The target is peptidyl-prolyl cis-trans isomerase: MKVATISTNKGDIRLELFADKAPKTVANFEKLASEGFYDGLKFHRVIEDFMIQTGCPNGTGTGGPGYTFEDEFHPELKHSGPGVLSMANAGPNTNGSQFFITHVKTDWLDGKHSVFGQVIGDSQDVVDSIQQGDVMEKVSVTEE

The starting antibody Fv, numbered sequentially along each chain: VH: QVQLLESGAVLARPGTSVKISCKASGFTFDDRRMHWVKQRPGQGLEWIGGNKPKYGNIMYDPKFQGRVTITADTSTSTVFMELSSLRSEDTAVYYCARLNPSSESYWGQGTLVTVSS VL: DIQMTQSPSSLSASVGDRVTITCKASQDLGRVLSWYQQKPEKAPKSLIYYADRLVDGVPSRFSGSGSGTDYTLTISSLQPEDFATYYCLQSFGFPYTFGGGTKVEIK

Co-folded model of the target and the binder:
């Protein structure tokens, strides 16, 4: 099981990555994490009772990794509750580096944003404590 | 079912303070922000601030900073708003609310505060 | 602070009319905008969240649309019970700000 650990100034967020159902999206996230791309990036968009968003290299929401890739939907991967890890985008097939983690069910996003992971354990409390401007100090992916 | 039950109407004199309450039920109280909204007679809605009790996180509109104090008692699922140094323009209905961008919002019935000399 | 400009401030309409109310924000809201209905001496009632998501139990004649800075509430065929004041709210960022309201009156 591939596990992402996002170490923040508020604690660690631990996520299962769905490598078999969303292999392209997980591979992109893992690559960027291994390169240190996410280290030091802030949560630039936090909407209470909705989600926390990050992964923008310039902190404005307009940045990405210099490329985009196709949406990767799976019928079992939906925004069905809190702690869903999903790709931010600017419309169809515009995935880059930005992602969000839900506070609540956001099922109107199904079929529009590629889900690729889920918060595990009780680290949802860290997700729920994140405020705009909080920082991802380190992002790593391990096999557990 | 979510319910927000506010305390009763208050008649107050200028220069005094008032503390009103909002008892919440039907959701997990301490990890949700409870908001206060002001509405003067015949006027629009104005956001005052809100408290997220679990994290001790309180936000105020700068226009109300310094005269309004929002507190909570998690053991009774109750949010309080205290407004000090009352003036005539503080005469309004004060709503507590669960302002929700991802589903239905919920509102208390409103508390009329009347400030008269 | 995000400024919300709601228009018109009031309108008169007949039963059956199509009514359109707009809110303009001073910055992109990412569709994080809600609509509320308020009748005299009553608390506001939730109509729409996330720009276009209808609250369960709200009649389908109500709809929301928009993105970026421009958002619209539409009542496709006005009914007698729809005469009320309508407000938008941005909850994208603190402080939260309401539009100035639109009073819909019977013609």
């Amino acid at each position: 099981m591939k596990v992402a650990t996002i170490s923040t100034n508020k604690g660690d967020i631990r996520l299962e990555l769905f490598a078999d159902k969303a292999p392209k999206t997980v591979a992109n996230f893992e690559k960027l994490a291994s390169e240190g791309f996410y280290d030091g990036l802030k949560f630039h968009r936090v909407i209470e009772d909705f989600m926390i968003q990050t992964g923008c290299p310039n902190g404005t929401g307009t940045g990405g990794p210099g490329y985009t890739f196709e949406d990767e939907f799976h019928p079992e991967l939906k925004h069905s509750g809190p702690g869903v890890l999903s790709m931010a985008n600017a419309g169809p097939n515009t995935n880059g580096s930005q992602f969000f983690i839900t506070h609540v069910k956001t099922d109107w996003l199904d079929g529009k944003h590629s889900v690729f992971g889920q918060v595990i354990g009780d680290s949802q409390d860290v997700v729920d404590s994140i405020q705009q401007g909080d920082v991802m100090e380190k992002v790593s992916v391990t096999e557990e | 079912q979510v319910q927000l039950l506010e305390s009763g109407a208050v008649l107050a004199r200028p220069g005094t303070s008032v503390k009103i309450s909002c008892k919440a039920s039907g959701f997990t109280f301490d990890d949700r922000r409870m908001h206060w909204v002001k509405q003067r007679p015949g006027q629009g809605l104005e956001w005052i601030g809100g408290n997220k009790p679990k994290y001790g996180n309180i936000m105020y509109d700068p226009k109300f900073q310094g005269r309004v104090t929002i507190t909570a008692d998690t053991s009774t699922s109750t949010v309080f708003m205290e407004l000090s140094s009352l003036r005539s323009e503080d005469t309004a209905v004060y709503y507590c609310a669960r302002l929700n961008p991802s589903s239905e919002s919920y509102w208390g019935q409103g508390t009329l505060v009347t400030v008269s000399s | 602070d995000i400024q919300m400009t709601q228009s018109p401030s009031s309108l008169s309409a007949s039963v059956g009319d199509r009514v359109t109310i707009t809110c303009k924000a001073s910055q992109d809201l990412g569709r994080v905008l809600s609509w509320y209905q308020q009748k005299p001496e009553k608390a506001p009632k939730s109509l729409i969240y996330y720009a276009d998501r209808l609250v369960d139990g709200v009649p389908s004649r109500f709809s929301g649309s928009g993105s970026g800075t421009d958002y619209t509430l539409t009542i496709s065929s006005l009914q007698p019970e729809d005469f009320a004041t309508y407000y938008c709210l941005q909850s994208f960022g603190f402080p939260y700000t309401f539009g100035g309201g639109t009073k819909v009156e019977i013609k």

All structures and outcomes here are computed predictions, untested by experiment.

Heavy-chain Tyr55 in CDR-H2 packs on target Asp128 and Ser129, and light-chain Ser91 in CDR-L3 grazes target Ile47. With phenylalanine in place of Tyr55 and leucine in place of Ser91, is binding tighter or looser?

Prediction: Tighter, and this variant becomes the parent sequence. Both contacts persist. The hydroxyls seem dispensable, though either replacement could supply the gain.

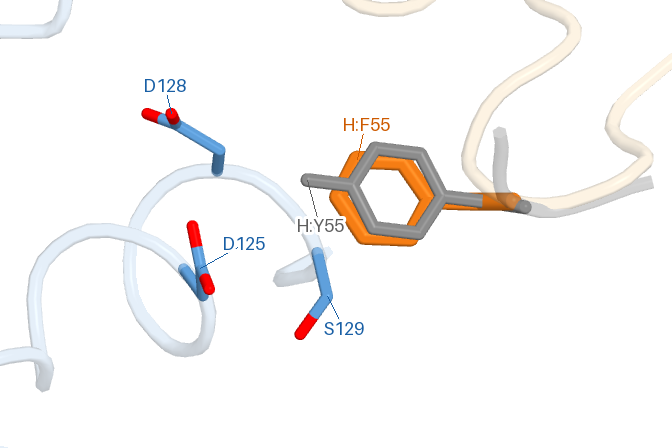
Phenylalanine in place of heavy-chain Tyr55 near target Asp125, Asp128 and Ser129, with the old side chain gray, the new orange and the target blue. Each close-up shows one of several predicted models, with close polar atoms joined by dashes; the text counts only contacts that most of the models share.

Heavy-chain Arg98 in CDR-H3 forms a salt bridge with target Asp49, and light-chain Tyr50 in CDR-L2 packs on target Phe50 and Trp108. Is lysine in place of Arg98, with aspartate in place of Tyr50, a downgrade from the parent sequence?

Prediction: Yes, a large one. Lys98 makes no steady contact, Asp50 hardly reaches Trp108, and heavy-chain Ser102 loses its hydrogen bond to the Asp49 backbone. Lysine's shorter reach and a charge beside aromatic rings may both hurt.

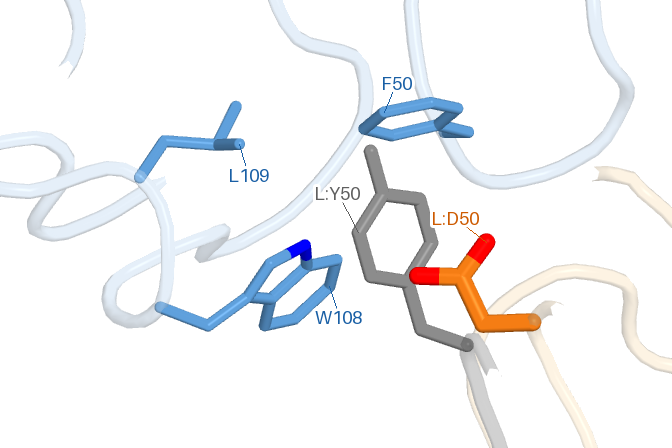
Aspartate in place of light-chain Tyr50, by target Phe50, Trp108 and Leu109.

Heavy-chain Lys52 in CDR-H2 pairs with target Glu48 and hydrogen-bonds to the target's Asp128 backbone, while light-chain Arg53 in CDR-L2 lies against target Trp108. Can I order tyrosine in place of Lys52 and histidine in place of Arg53 without losing binding?

Prediction: Yes, binding should hold steady, though the parent sequence is kept. His53 still packs on Trp108, but Tyr52 only brushes its partners and the heavy-chain Arg98 salt bridge disappears. The contacts do not explain this tolerance.

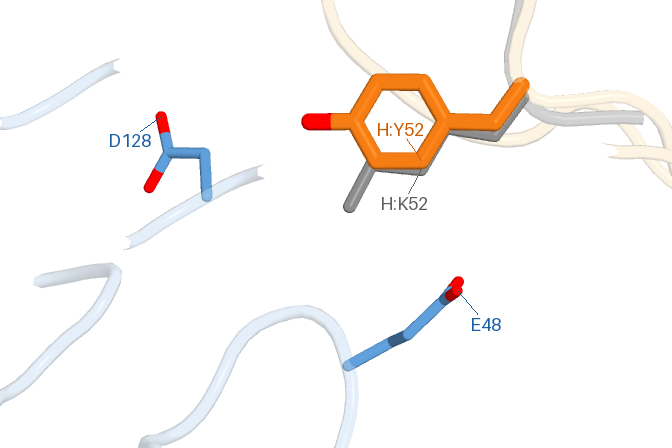
Tyrosine in place of heavy-chain Lys52, by target Glu48 and Asp128.

Light-chain Tyr49, in the framework, packs on target Trp108, and neighboring Tyr50 on both Trp108 and target Phe50. Imagine arginine in place of Tyr49 and valine in place of Tyr50. How would affinity compare?

Prediction: Lower than the parent sequence's. Both new residues reach Trp108, but Val50 misses Phe50. Broad rings probably cover this aromatic patch better.

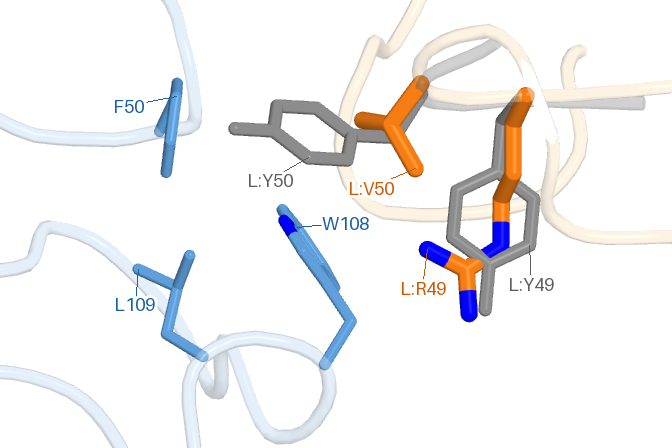
Arginine and valine in place of light-chain Tyr49 and Tyr50, by target Phe50, Trp108 and Leu109.

Heavy-chain Thr28 in CDR-H1 has no steady target contact, while light-chain Arg53 rests on target Trp108. Does aspartate in place of Thr28, with histidine in place of Arg53, bind more tightly or more loosely?

Prediction: More loosely. Asp28 finds no partner, His53 stays on Trp108, and the light-chain Gly30 backbone gains a hydrogen bond to target Arg45. Contacts give no clear cause, though added negative charge may suit this acidic site poorly.

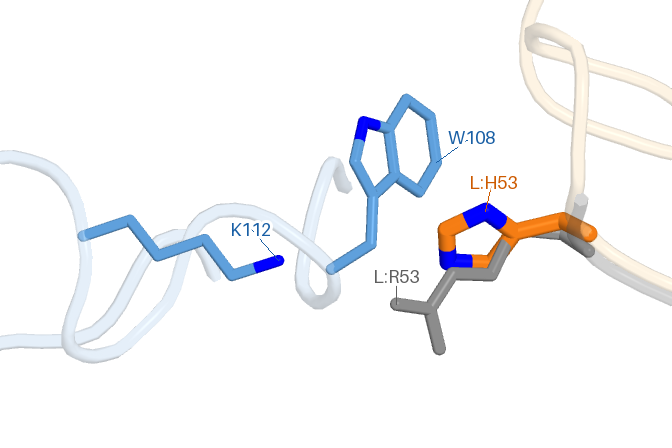
Histidine in place of light-chain Arg53, by target Trp108 and Lys112.

Heavy-chain Phe55 covers target Asp128 and Ser129, and light-chain Leu91 grazes target Ile47. Should leucine in place of Phe55, with threonine in place of Leu91, be considered a downgrade?

Prediction: Yes. Thr91 still grazes Ile47, but Leu55 keeps only Ser129, and heavy-chain Arg98 loses its salt bridge. A ring at 55 may span this helix better.

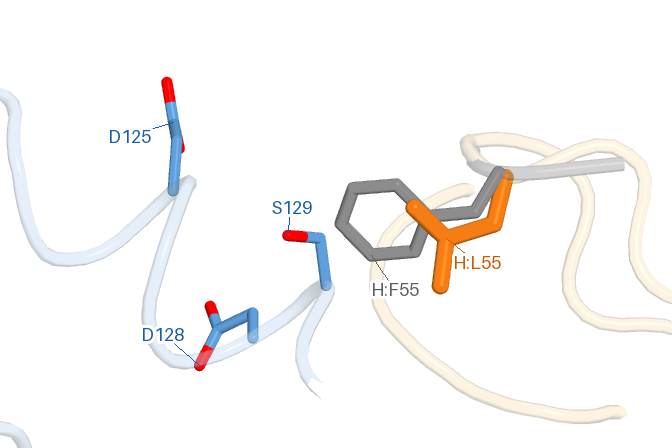
Leucine in place of heavy-chain Phe55, by target Asp125, Asp128 and Ser129.

Heavy-chain Asn100 in CDR-H3 brushes target Asp49, and light-chain Phe94 in CDR-L3 packs on target Glu48. Can I order histidine in place of both without losing binding?

Prediction: No, binding likely drops sharply. His100 packs on Asp49 and His94 on Glu48, but heavy-chain Lys52 loses its salt bridge to Glu48. The histidines may disturb the charge pairing around this loop.

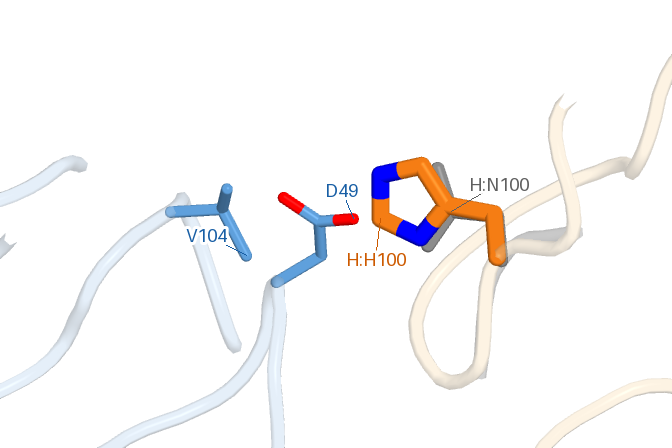
Histidine in place of heavy-chain Asn100, by target Asp49 and Val104.

Light-chain Gly30 in CDR-L1 now hardly touches target Arg45, and light-chain Phe92 in CDR-L3 packs on target Ile47. How would affinity compare with leucine in place of Gly30 and tyrosine in place of Phe92?

Prediction: Roughly unchanged, and the parent sequence stays. Leu30 packs on Arg45 and Tyr92 keeps Ile47. The extra packing may be worth little, or be offset by the new hydroxyl.

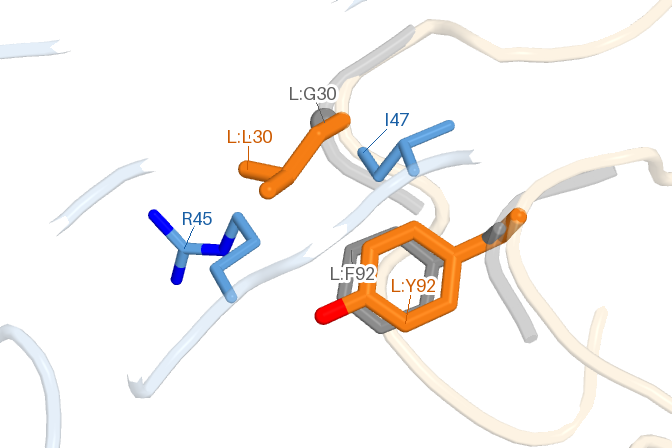
Leucine and tyrosine in place of light-chain Gly30 and Phe92, by target Arg45 and Ile47.

At those same light-chain positions beside target Arg45 and Ile47, does phenylalanine in place of Gly30, with valine in place of Phe92, give a tighter or a looser binder?

Prediction: Tighter, making this variant the parent sequence. Phe30 packs on Arg45, while Val92 only skims target Val46 and Ile47. An aromatic face suits arginine's flat, charged group, and valine may make room, but neither replacement is tested alone.

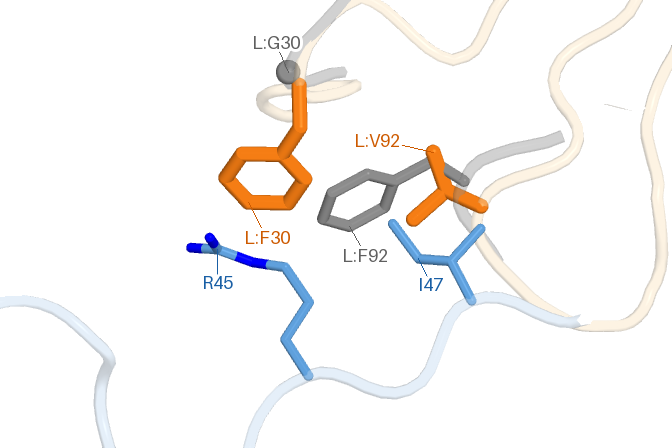
Phenylalanine and valine in place of light-chain Gly30 and Phe92, by target Arg45 and Ile47.

Light-chain Tyr49 lies on target Trp108, and light-chain Leu91 grazes target Ile47. Is asparagine in place of Tyr49, with isoleucine in place of Leu91, a downgrade?

Prediction: Yes, a severe one. Ile91 still grazes Ile47, but Asn49 has no steady contact and heavy-chain Ser102 loses its hydrogen bond. Asparagine is probably too short to cover Trp108.

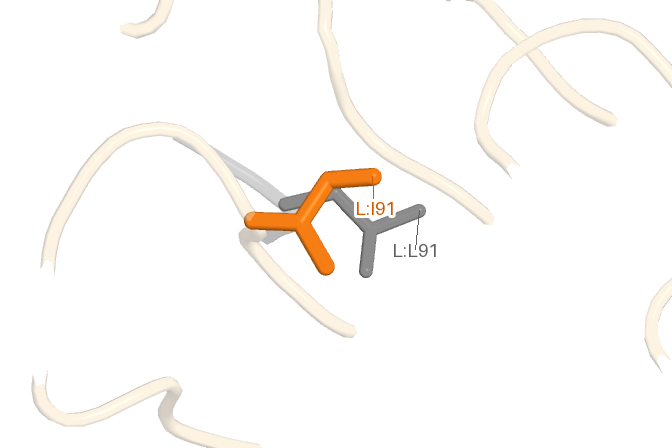
Isoleucine in place of light-chain Leu91, with no target residue close enough to draw.

Light-chain Arg53 packs on target Trp108, while light-chain Gly93 in CDR-L3 has no steady contact. Can I order histidine in place of Arg53 and serine in place of Gly93 without losing binding?

Prediction: No, binding likely drops. His53 keeps Trp108 and Ser93 finds no partner, so contacts leave the loss unexplained. None of these His53 variants improves on its parent sequence, though each carries another replacement.

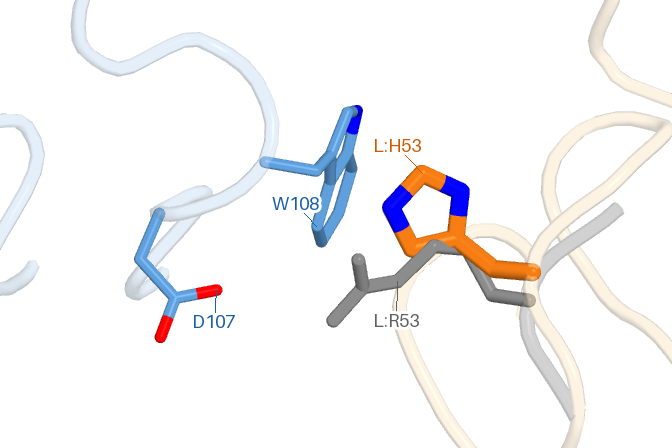
Histidine in place of light-chain Arg53, by target Asp107 and Trp108.

In the current parent sequence, heavy-chain Lys52 only brushes target Glu48 and Asp128, and heavy-chain Asn57 in CDR-H2 skims target Gln131. Imagine arginine in place of Lys52 and serine in place of Asn57. How would affinity compare?

Prediction: Higher, and both replacements join the parent sequence. Arg52 restores the Glu48 salt bridge and the hydrogen bond to the Asp128 backbone, while Ser57 still skims Gln131. Arginine's longer, branched end plausibly spans both partners, though serine may also contribute.

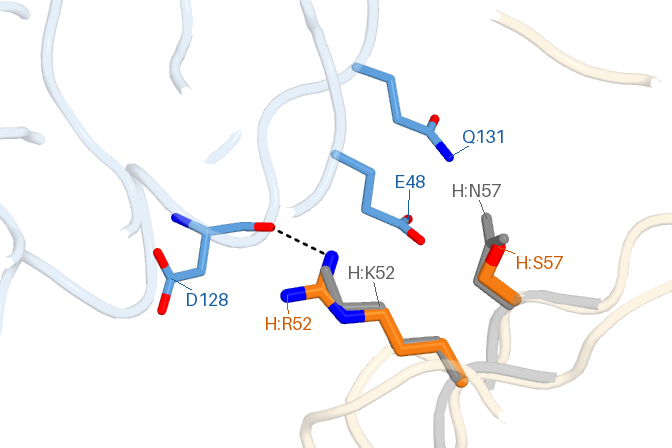
Arginine and serine in place of heavy-chain Lys52 and Asn57, by target Glu48, Asp128 and Gln131.

Heavy-chain Arg32 in CDR-H1 forms a salt bridge with target Asp49, and light-chain Phe30 packs on target Arg45. Is binding tighter or looser with tyrosine in place of Arg32 and isoleucine in place of Phe30?

Prediction: Looser. Ile30 packs on Arg45 and target Ile47, but Tyr32 scarcely meets Asp49, and heavy-chain Arg52 loses its backbone hydrogen bond. The missing charge pair is a plausible cause.

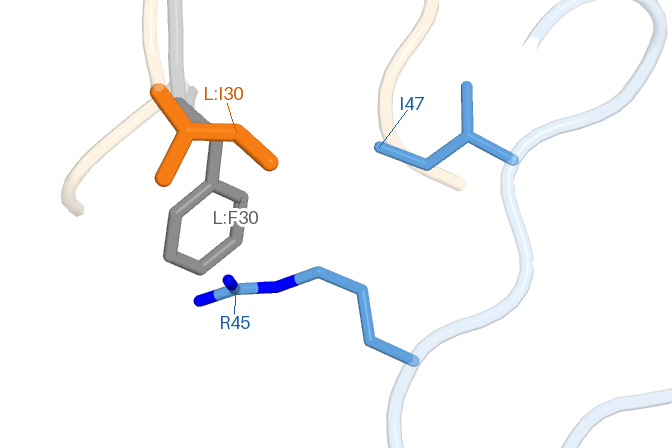
Isoleucine in place of light-chain Phe30, by target Arg45 and Ile47.

Heavy-chain Leu99 in CDR-H3 brushes target Asp49, and light-chain Phe30 rests on target Arg45. Is asparagine in place of Leu99, with glutamine in place of Phe30, a downgrade?

Prediction: Yes. Asn99 still brushes Asp49, and Gln30 both packs on and hydrogen-bonds to Arg45. That bond may not repay the loss of two hydrophobic side chains.

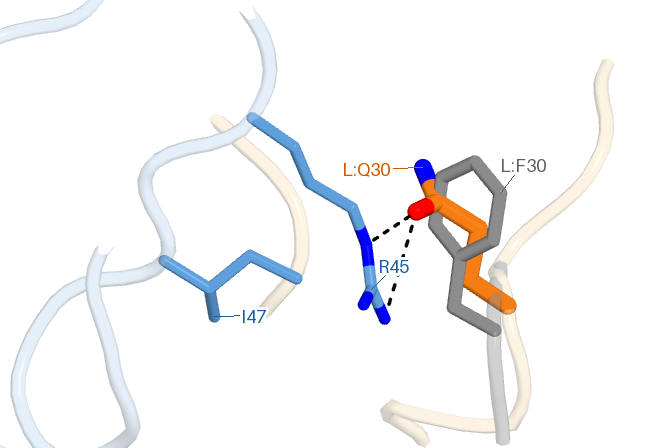
Glutamine in place of light-chain Phe30, by target Arg45 and Ile47.

Heavy-chain Phe55 covers target Asp128 and Ser129, while heavy-chain Ser102 in CDR-H3 hydrogen-bonds to the target's Asp49 backbone and packs on target Trp108. Can I order tyrosine in place of both without losing binding?

Prediction: No, binding likely falls steeply. The variant cannot be placed reliably on the target, so its contacts are unknown. Since the starting design accommodates Tyr55, crowding by Tyr102 is the likelier cause.

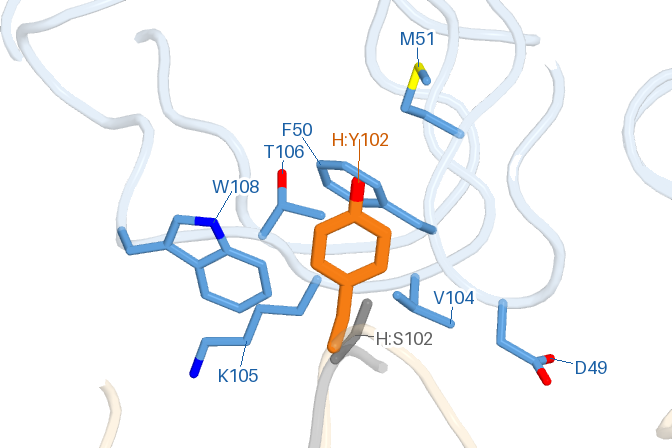
Tyrosine in place of heavy-chain Ser102, overlaid on the parent sequence's pose near target Asp49, Phe50, Val104 and Trp108.

Heavy-chain Pro101 in CDR-H3 packs on target Asp49, and light-chain Tyr96 in CDR-L3 grazes target Glu48. How would affinity compare with asparagine in place of Pro101 and phenylalanine in place of Tyr96?

Prediction: Much lower. Asn101 only skims target residues 47 to 50 and Trp108, and Phe96 has no steady contact. The heavy-chain Arg52 salt bridge and light-chain Tyr49 packing also vanish. Proline's rigidity may hold the loop in shape.

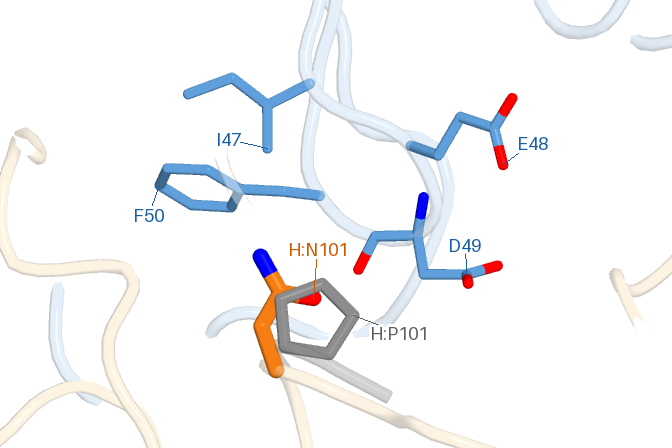
Asparagine in place of heavy-chain Pro101, by target Ile47, Glu48, Asp49 and Phe50.

Light-chain Tyr50 packs on target Phe50 and Trp108, and light-chain Val92 skims target Val46 and Ile47. Does tryptophan in place of Tyr50, with isoleucine in place of Val92, bind more tightly or more loosely?

Prediction: More loosely. Trp50 keeps both partners and Ile92 packs on Ile47. The contacts show no cause, though the added bulk may fit less well.

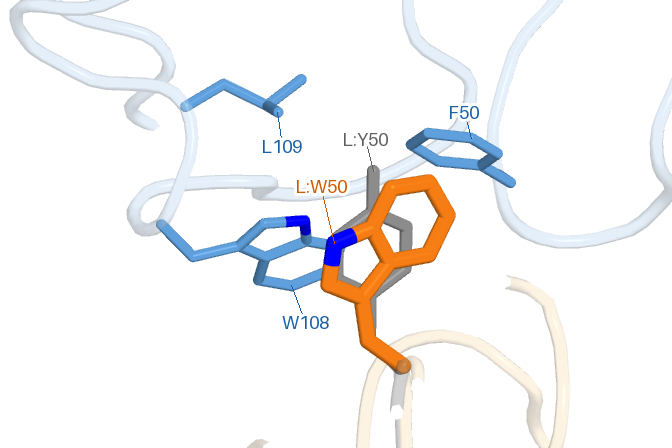
Tryptophan in place of light-chain Tyr50, by target Phe50, Trp108 and Leu109.

The best design overall carries heavy-chain Arg52, Phe55 and Ser57 with light-chain Phe30, Leu91 and Val92. It has a confidently modelled interface and is predicted to bind far better than the starting design.

Its sequence: VH: QVQLLESGAVLARPGTSVKISCKASGFTFDDRRMHWVKQRPGQGLEWIGGNRPKFGSIMYDPKFQGRVTITADTSTSTVFMELSSLRSEDTAVYYCARLNPSSESYWGQGTLVTVSS VL: DIQMTQSPSSLSASVGDRVTITCKASQDLFRVLSWYQQKPEKAPKSLIYYADRLVDGVPSRFSGSGSGTDYTLTISSLQPEDFATYYCLQLVGFPYTFGGGTKVEIK

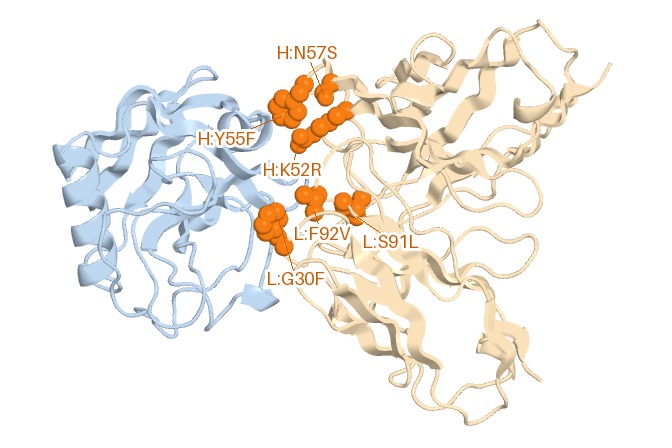
The final complex, with the target pale blue, the binder pale orange and side chains that differ from the start as orange spheres.

What does this target want from a binder?

The predictions favor positive charge against its acidic residues: heavy-chain Arg32 and Arg98 for Asp49, Arg33 and Arg52 for Glu48, and Lys54 for Asp125. Heavy-chain CDR-H3 fares best with rigid Pro101 and small, hydrogen-bonding Ser102 beside target Asp49.

They also favor broad packing surfaces: light-chain Tyr49, Tyr50 and Arg53 around target Trp108, light-chain Phe30 on target Arg45, and heavy-chain Phe55 on target Asp128 and Ser129. Light-chain Val32 adds compact hydrophobic contact with target Ile47 and Phe50.

They disfavor swapping the light-chain tyrosines at 49 and 50 for short or charged residues, removing the arginines facing target Asp49, and enlarging heavy-chain position 102. Because every variant combines two replacements, each single-position preference remains an inference.